# Side-chain substitutions at an antibody interface with a PqqD family protein

A serine, placed where a loop turns into a helix, marked the middle of the binding site on the target, a PqqD family protein from Micrococcus. The binder was an antibody Fv. All structures and binding effects were evaluated in silico, and none was measured.

Target sequence: MTSAELWTVSPTCAWVEIPQDNDVVVMSFADHQPLTLSPVGALIWSVLVEDRTSDESMLDPPLTPLSTGQIITEVAARVCEQPETVSDGVTAFLEQLERAGILSRSAPE

Starting Fv: VH: QVQLQQPGAELVKPGASVKLSCKASGYTNTNLDTNWVKQRPGQGLEWIGNIVSNDGFIHYNEKFKNKATLTVDTSSSTAYMQLSSLTSDDSAVYYCANNENGVLYWGQGTLVTVSA VL: DIVMTQAAPSVPVTPGESVSISCRSSKSFVDRNRETRLYWFLQRPGQSPQLLIYRVSDRFSGVPDRFSGSGSGTAFTLRISRVEAEDVGVYYCLQEGYLHNTFGAGTKLELK

Numbering ran sequentially along each chain. Binder residues carry the prefix VH or VL, and all others belong to the target. Each mutant was made from, and compared with, the best design so far, called the reference.

## VH against the S38 loop and neighbouring helices

VH F57H replaced a CDR-H2 ring that lay against target V40, I44 and G89. The predicted hold on the target was far looser, and no reliable complex was modelled. The smaller, more polar histidine probably suited this nonpolar patch poorly.

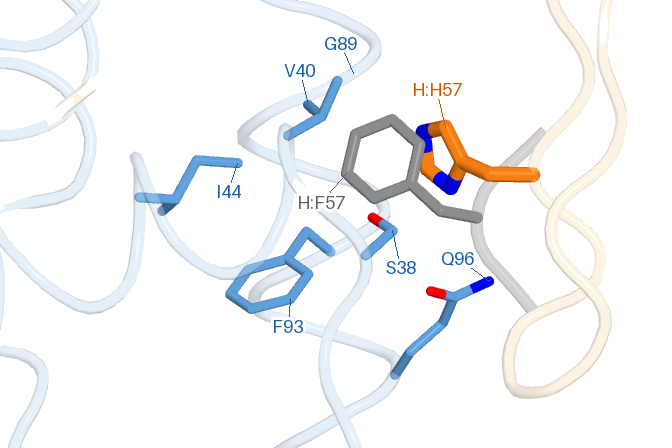
VH F57H near target V40, I44 and G89, with the old side chain gray, the new one orange and target residues blue. Only one of the repeated predictions is pictured each time, with dashes for its possible hydrogen bonds; only those that persist from model to model count as bonds in the text.

In VH N31K + VL K27G, the asparagine had hydrogen-bonded to the target T36 backbone, while the lysine had only grazed C80 and E81. The mutant was expected to bind less avidly than the reference. Its placement was uncertain, so neither substitution could be singled out.

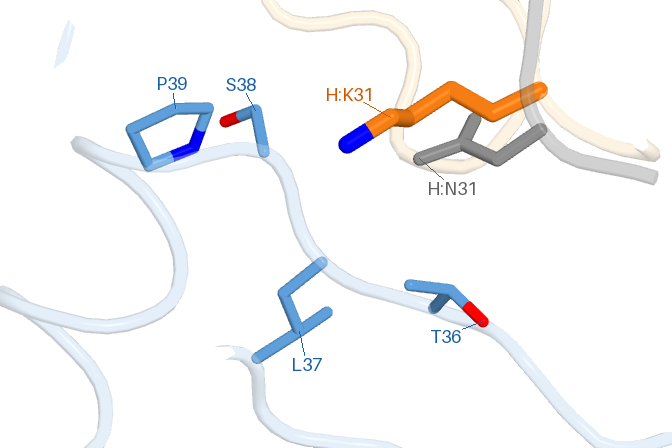
VH N31K beside target T36, L37, S38 and P39.

VH T30N + N54G + N99R changed one contacting residue, VH N54, which had packed on target L35 and bonded to the T36 backbone. The combination was predicted to strengthen the complex and became the reference. VH N30 made no steady contact, VH G54 merely brushed the loop, and VH R99 formed a salt bridge with target D23. That charge pair may have helped, but its contribution was not isolated.

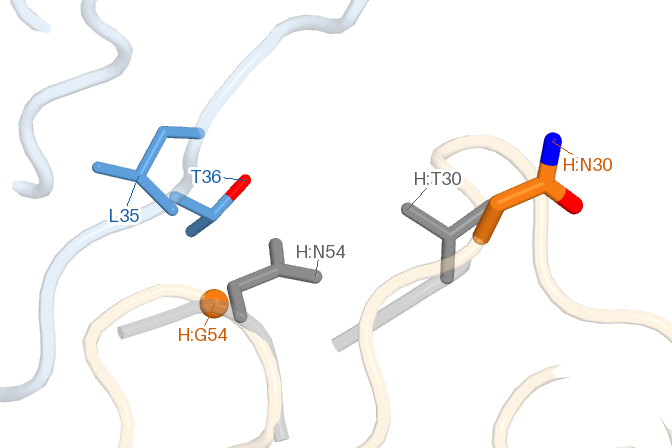
VH N54G and T30N near target L35 and T36.

VH F57W + VL R32Y replaced a phenylalanine now resting on target S38 and V40, and an arginine that paired with E50 and E74 but lay near the like-charged R78. Its computed binding was better, and both substitutions were kept. VH W57 spread over V40, I44, G89 and V90, whereas VL Y32 scarcely reached N22. Wider nonpolar coverage and relief of repulsion were both plausible causes.

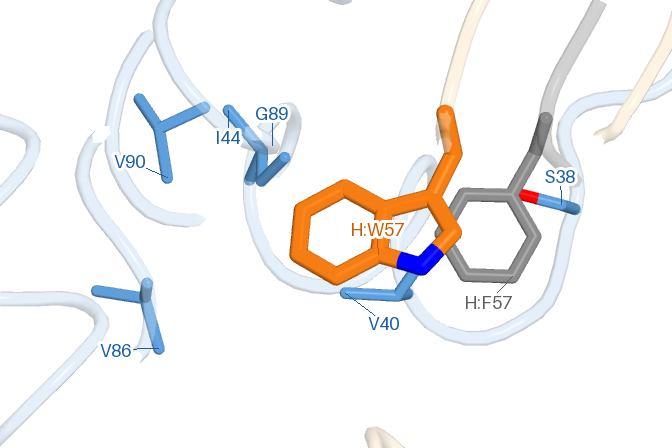
VH F57W among target S38, V40, I44, V86, G89 and V90.

## CDR-L1 and CDR-H2 around the centre of the site

VL Y32E exchanged that lightly touching tyrosine for an acid. The modelled hold was neither tighter nor looser, and the reference stood. The glutamate found no steady partner, suggesting that the ring had contributed little.

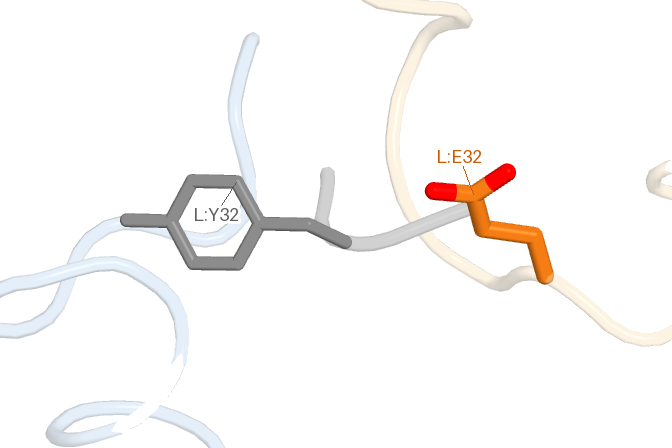
VL Y32E, with the old binder laid onto the new pose and no target residue close enough to draw.

VH S53R + VH D55S + VL Y32R removed two marginal contacts, with target Q96 and N22, along with an aspartate that bonded to the backbone and side chain of S38 and packed on F93. The mutant was predicted to bind far less avidly. The Fv shifted, VH S55 lacked both S38 bonds, VH R53 found no partner, and VL R32 approached target R78. Lost hydrogen bonds and charge repulsion could each have contributed.

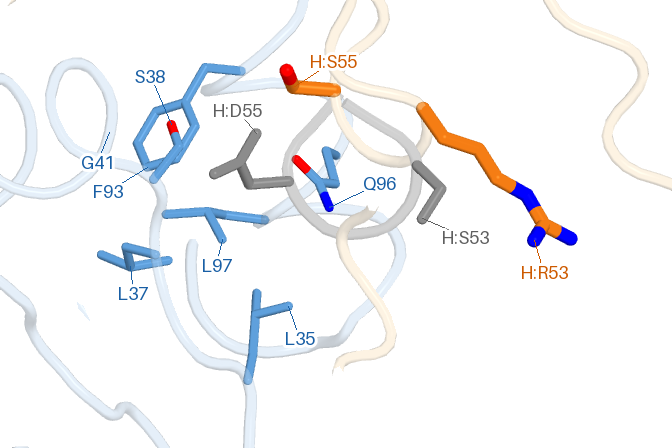
VH D55S and S53R near target L37, S38, F93 and Q96.

VH D55E lengthened the same S38-bound acid by one methylene. This was expected to strengthen the complex, and it was carried forward. VH E55 kept both S38 bonds, packed on target L37, S38 and F93, and added a backbone-to-backbone bond with F93. Elsewhere, VH N29 engaged T36 and VL Y32 reached R78. The extra length apparently allowed a closer fit without sacrificing the carboxylate's bonds.

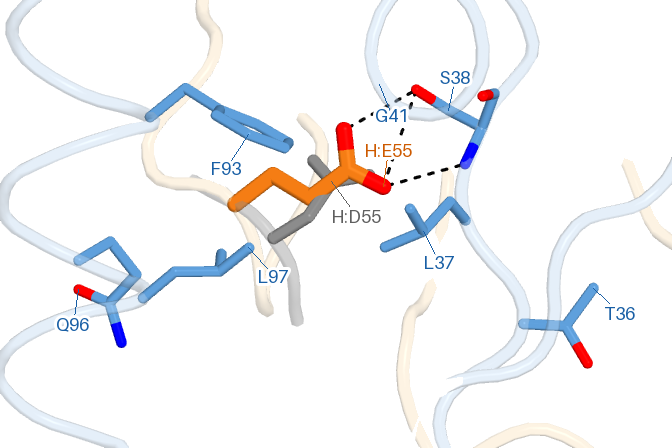
VH D55E beside target L37, S38 and F93.

VH N30T + G54N restored two starting residues, replacing an asparagine now bonded to target Q33 and a glycine that skimmed L35, Q96 and L97. Predicted binding was about equivalent, so the reference was retained. VH T30 lost the bond, while VH N54 packed on L35. Either both effects were small or they offset each other.

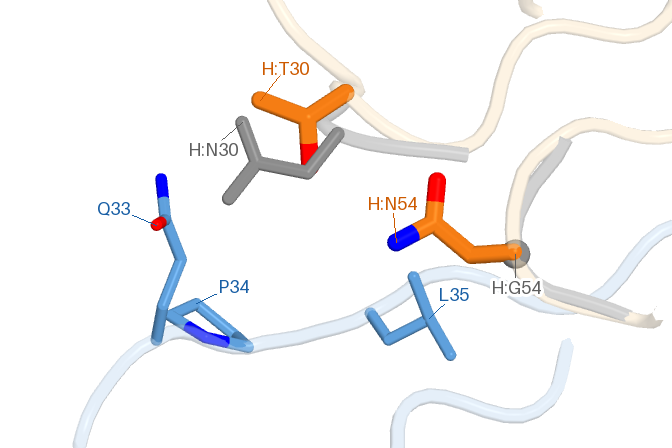
VH G54N and N30T near target Q33, P34 and L35.

VH G54I + VH E55M + VL L99Y altered that glycine, the S38-bound glutamate, and a leucine lying on target E81 and V86. The computed hold was far looser, with no dependable pose. Methionine could not reproduce the carboxylate's hydrogen bonds, although the two bulkier residues may also have interfered.

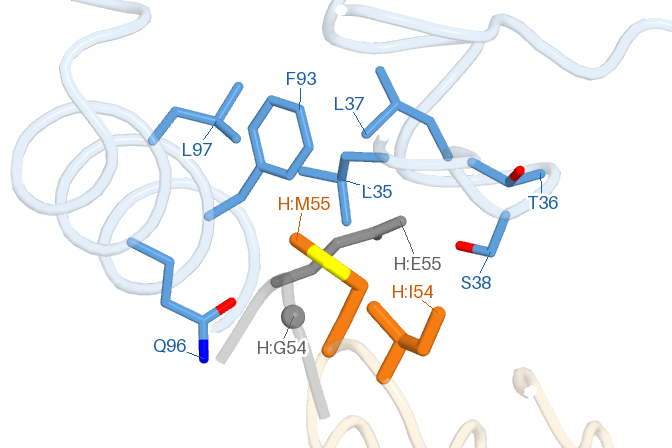
VH E55M and G54I near target L35, L37, S38 and F93.

VH E55Q replaced the acid facing target L37, S38 and F93 with its neutral amide. The mutant was expected to bind far less avidly. VH Q55 still bonded to S38 and packed on L37 and F93, but VH N29 and N30 lost their contacts with T36 and Q33. Since the shape hardly changed, the charge probably mattered. No salt bridge had been involved, but a carboxylate is a stronger hydrogen-bond acceptor and may have suited the positive end of the helix beginning at P39.

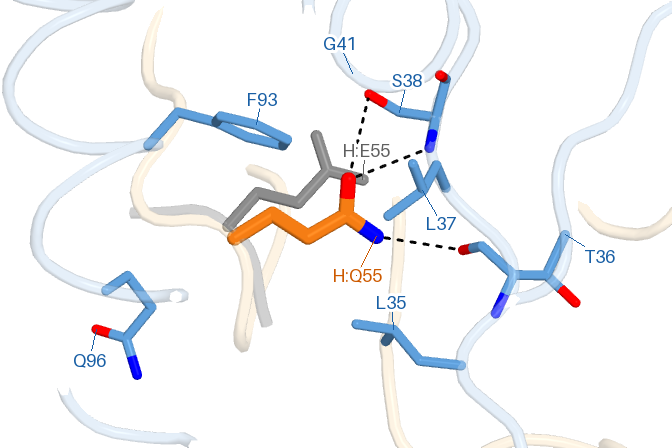
VH E55Q near target T36, L37, S38 and F93.

## Contacts around target P39 and N22

In VH R99N + VL E35G, the arginine had been packing on target P39, no longer paired with D23, and the glutamate had bonded to N22. The pair was predicted to leave the complex about as stable, and was not adopted. Neither new residue made steady contact, and VL R37 also left P39. These contacts therefore seemed dispensable.

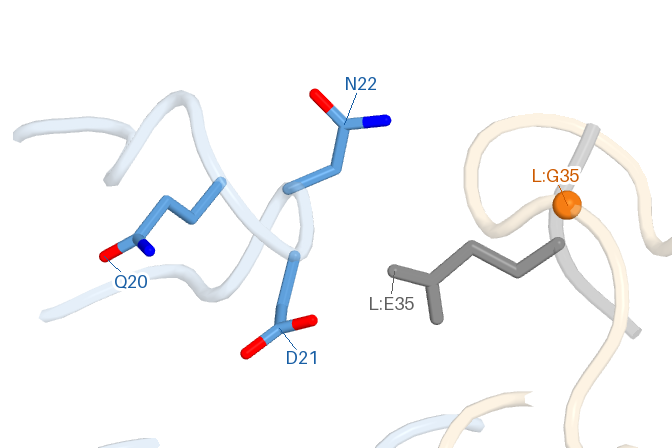
VL E35G near target Q20, D21 and N22.

VH N31W + VL R37W replaced an asparagine touching target L35 and the T36 backbone, and an arginine resting on P39. Modelled binding was far worse. VH W31 kept the T36 bond and lay across L37, S38 and P39, while VL W37 made no steady contact. VH N29 and N30 lost their former contacts, although VH N30 picked up the T36 backbone. The added bulk may have disturbed the fit of CDR-H1, despite the new packing.

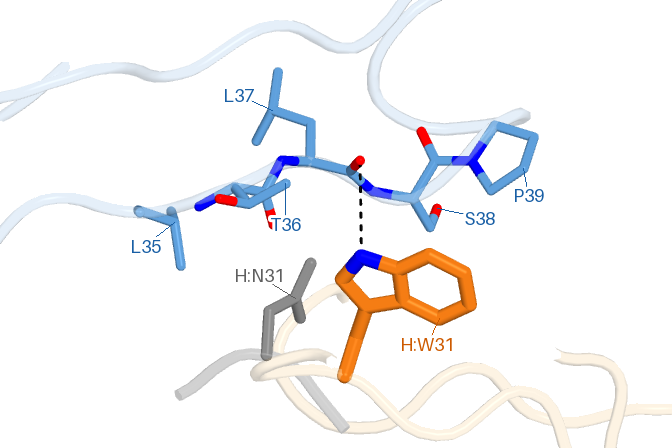
VH N31W along target L35, T36, L37, S38 and P39.

VL N33R + R37K + L99D changed residues that had packed on target N22, on P39, and on E81 and V86, respectively. The predicted hold was far looser. VL R33 formed a salt bridge with E17 and VL K37 bonded to the D21 backbone, but VL D99 had no partner, the Fv shifted, and VL Y98 left P39 and L43. The new polar contacts apparently failed to compensate for lost nonpolar packing.

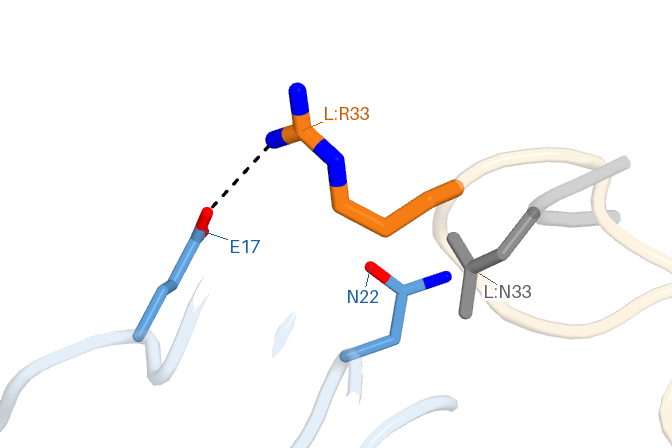
VL N33R near target E17 and N22.

## VL and VH across the helical face

VL Y32R + Y98F + L99F replaced a tyrosine now on target L43 and R78, another on P39, V40, L43 and V79, and the leucine on E81 and V86. The mutant was expected to bind less avidly. VL F98 retained the same partners, VL F99 lay on V79 and V86, and VL R32 made no steady contact. With so much packing preserved, the contacts did not clearly explain the decline.

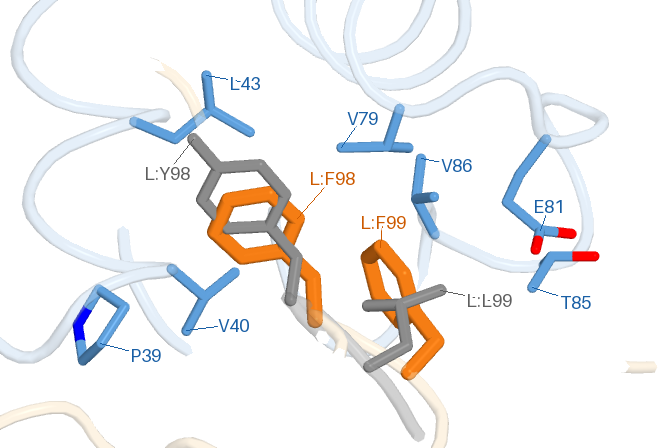
VL Y98F and L99F against target P39, V40, L43, V79, E81 and V86.

VH E55H + R99W substituted rings for the glutamate on target S38 and the arginine on P39. The pair was predicted to weaken the complex greatly, and yielded no trustworthy pose. Loss of the acid was the likelier cause, given VH E55Q, though the tryptophan was not tested alone.

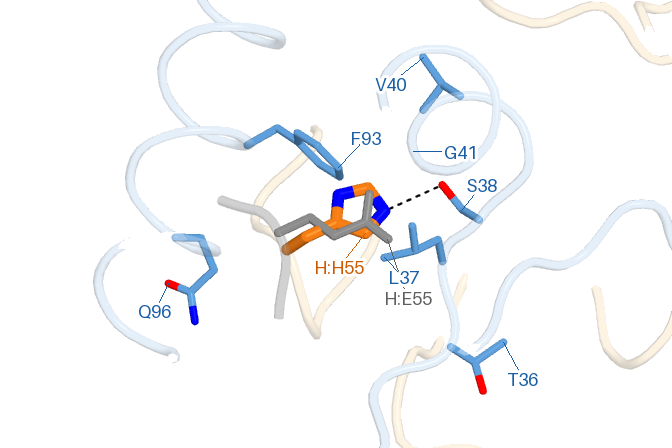
VH E55H near target L37, S38 and F93.

VH N30G + G56E + R99K altered the asparagine bonded to target Q33, a glycine grazing A92 and Q96, and the arginine on P39. Computed binding was far worse. VH E56 formed a salt bridge with the target's own R99 and a backbone bond to Q96. However, VH G30 and K99 made only faint contact, and VH N29 and N31 came away from T36 and L35. Adding one glycine and removing another may have unsettled the two loops.

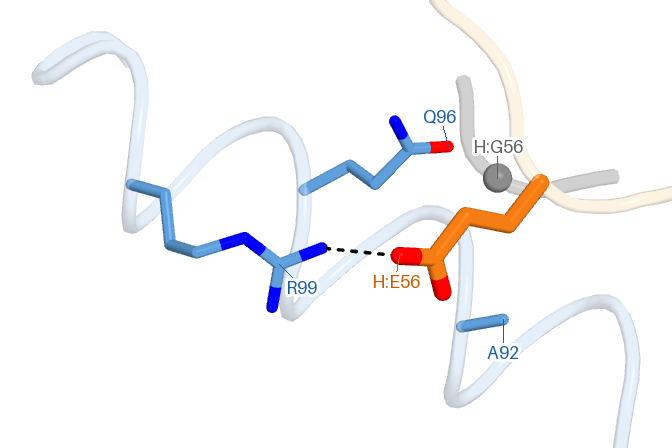
VH G56E near target A92, Q96 and R99.

VL Y32K placed a lysine where the ring had rested on target L43 and R78. The modelled hold was about the same, and the reference stayed. The lysine made no steady contact. As with VL Y32E, this suggested a tolerant position, and it argued against charge repulsion there being a major influence.

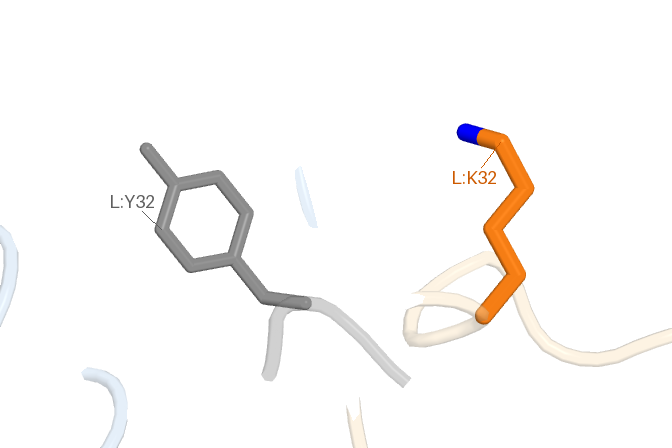
VL Y32K, with the old binder laid onto the new pose and no target residue near enough to show.

## The assembled interface

The best design carried VH T30N + N54G + D55E + F57W + N99R and VL R32Y. It was predicted to bind far better than the starting Fv, with a confidently modelled interface.

Final Fv: VH: QVQLQQPGAELVKPGASVKLSCKASGYTNNNLDTNWVKQRPGQGLEWIGNIVSGEGWIHYNEKFKNKATLTVDTSSSTAYMQLSSLTSDDSAVYYCANRENGVLYWGQGTLVTVSA VL: DIVMTQAAPSVPVTPGESVSISCRSSKSFVDYNRETRLYWFLQRPGQSPQLLIYRVSDRFSGVPDRFSGSGSGTAFTLRISRVEAEDVGVYYCLQEGYLHNTFGAGTKLELK

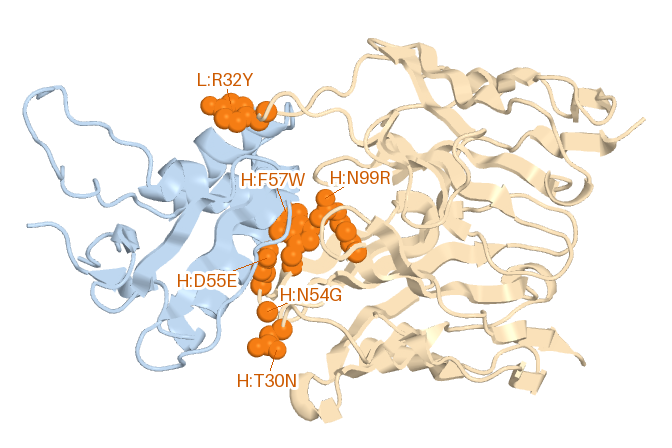
The whole final complex, with the target pale blue, the binder pale orange and side chains that differ from the start as orange spheres.

The predictions favored an acid at VH 55, bonded to target S38 and packed against L37 and F93, with glutamate ahead of aspartate. They also favored a large nonpolar aromatic at VH 57 over V40 and G89, although the gain with tryptophan was never separated from VL R32Y. The best design retained asparagines at VH 29 to 31 along the Q33 to T36 loop, an aromatic at VL 98 over P39, V40, L43 and V79, and leucine at VL 99 against V86. These preferences were less certain, as none of those positions was varied alone.

VL 32 accepted tyrosine, glutamate or lysine, and VH 99 and VL 35 appeared not to need their contacts. The clearest changes to avoid were neutralizing VH 55 and placing histidine at VH 57. The predictions also disfavored combinations that added bulk at VH 31 or gained peripheral salt bridges while loosening contacts near the centre of the site.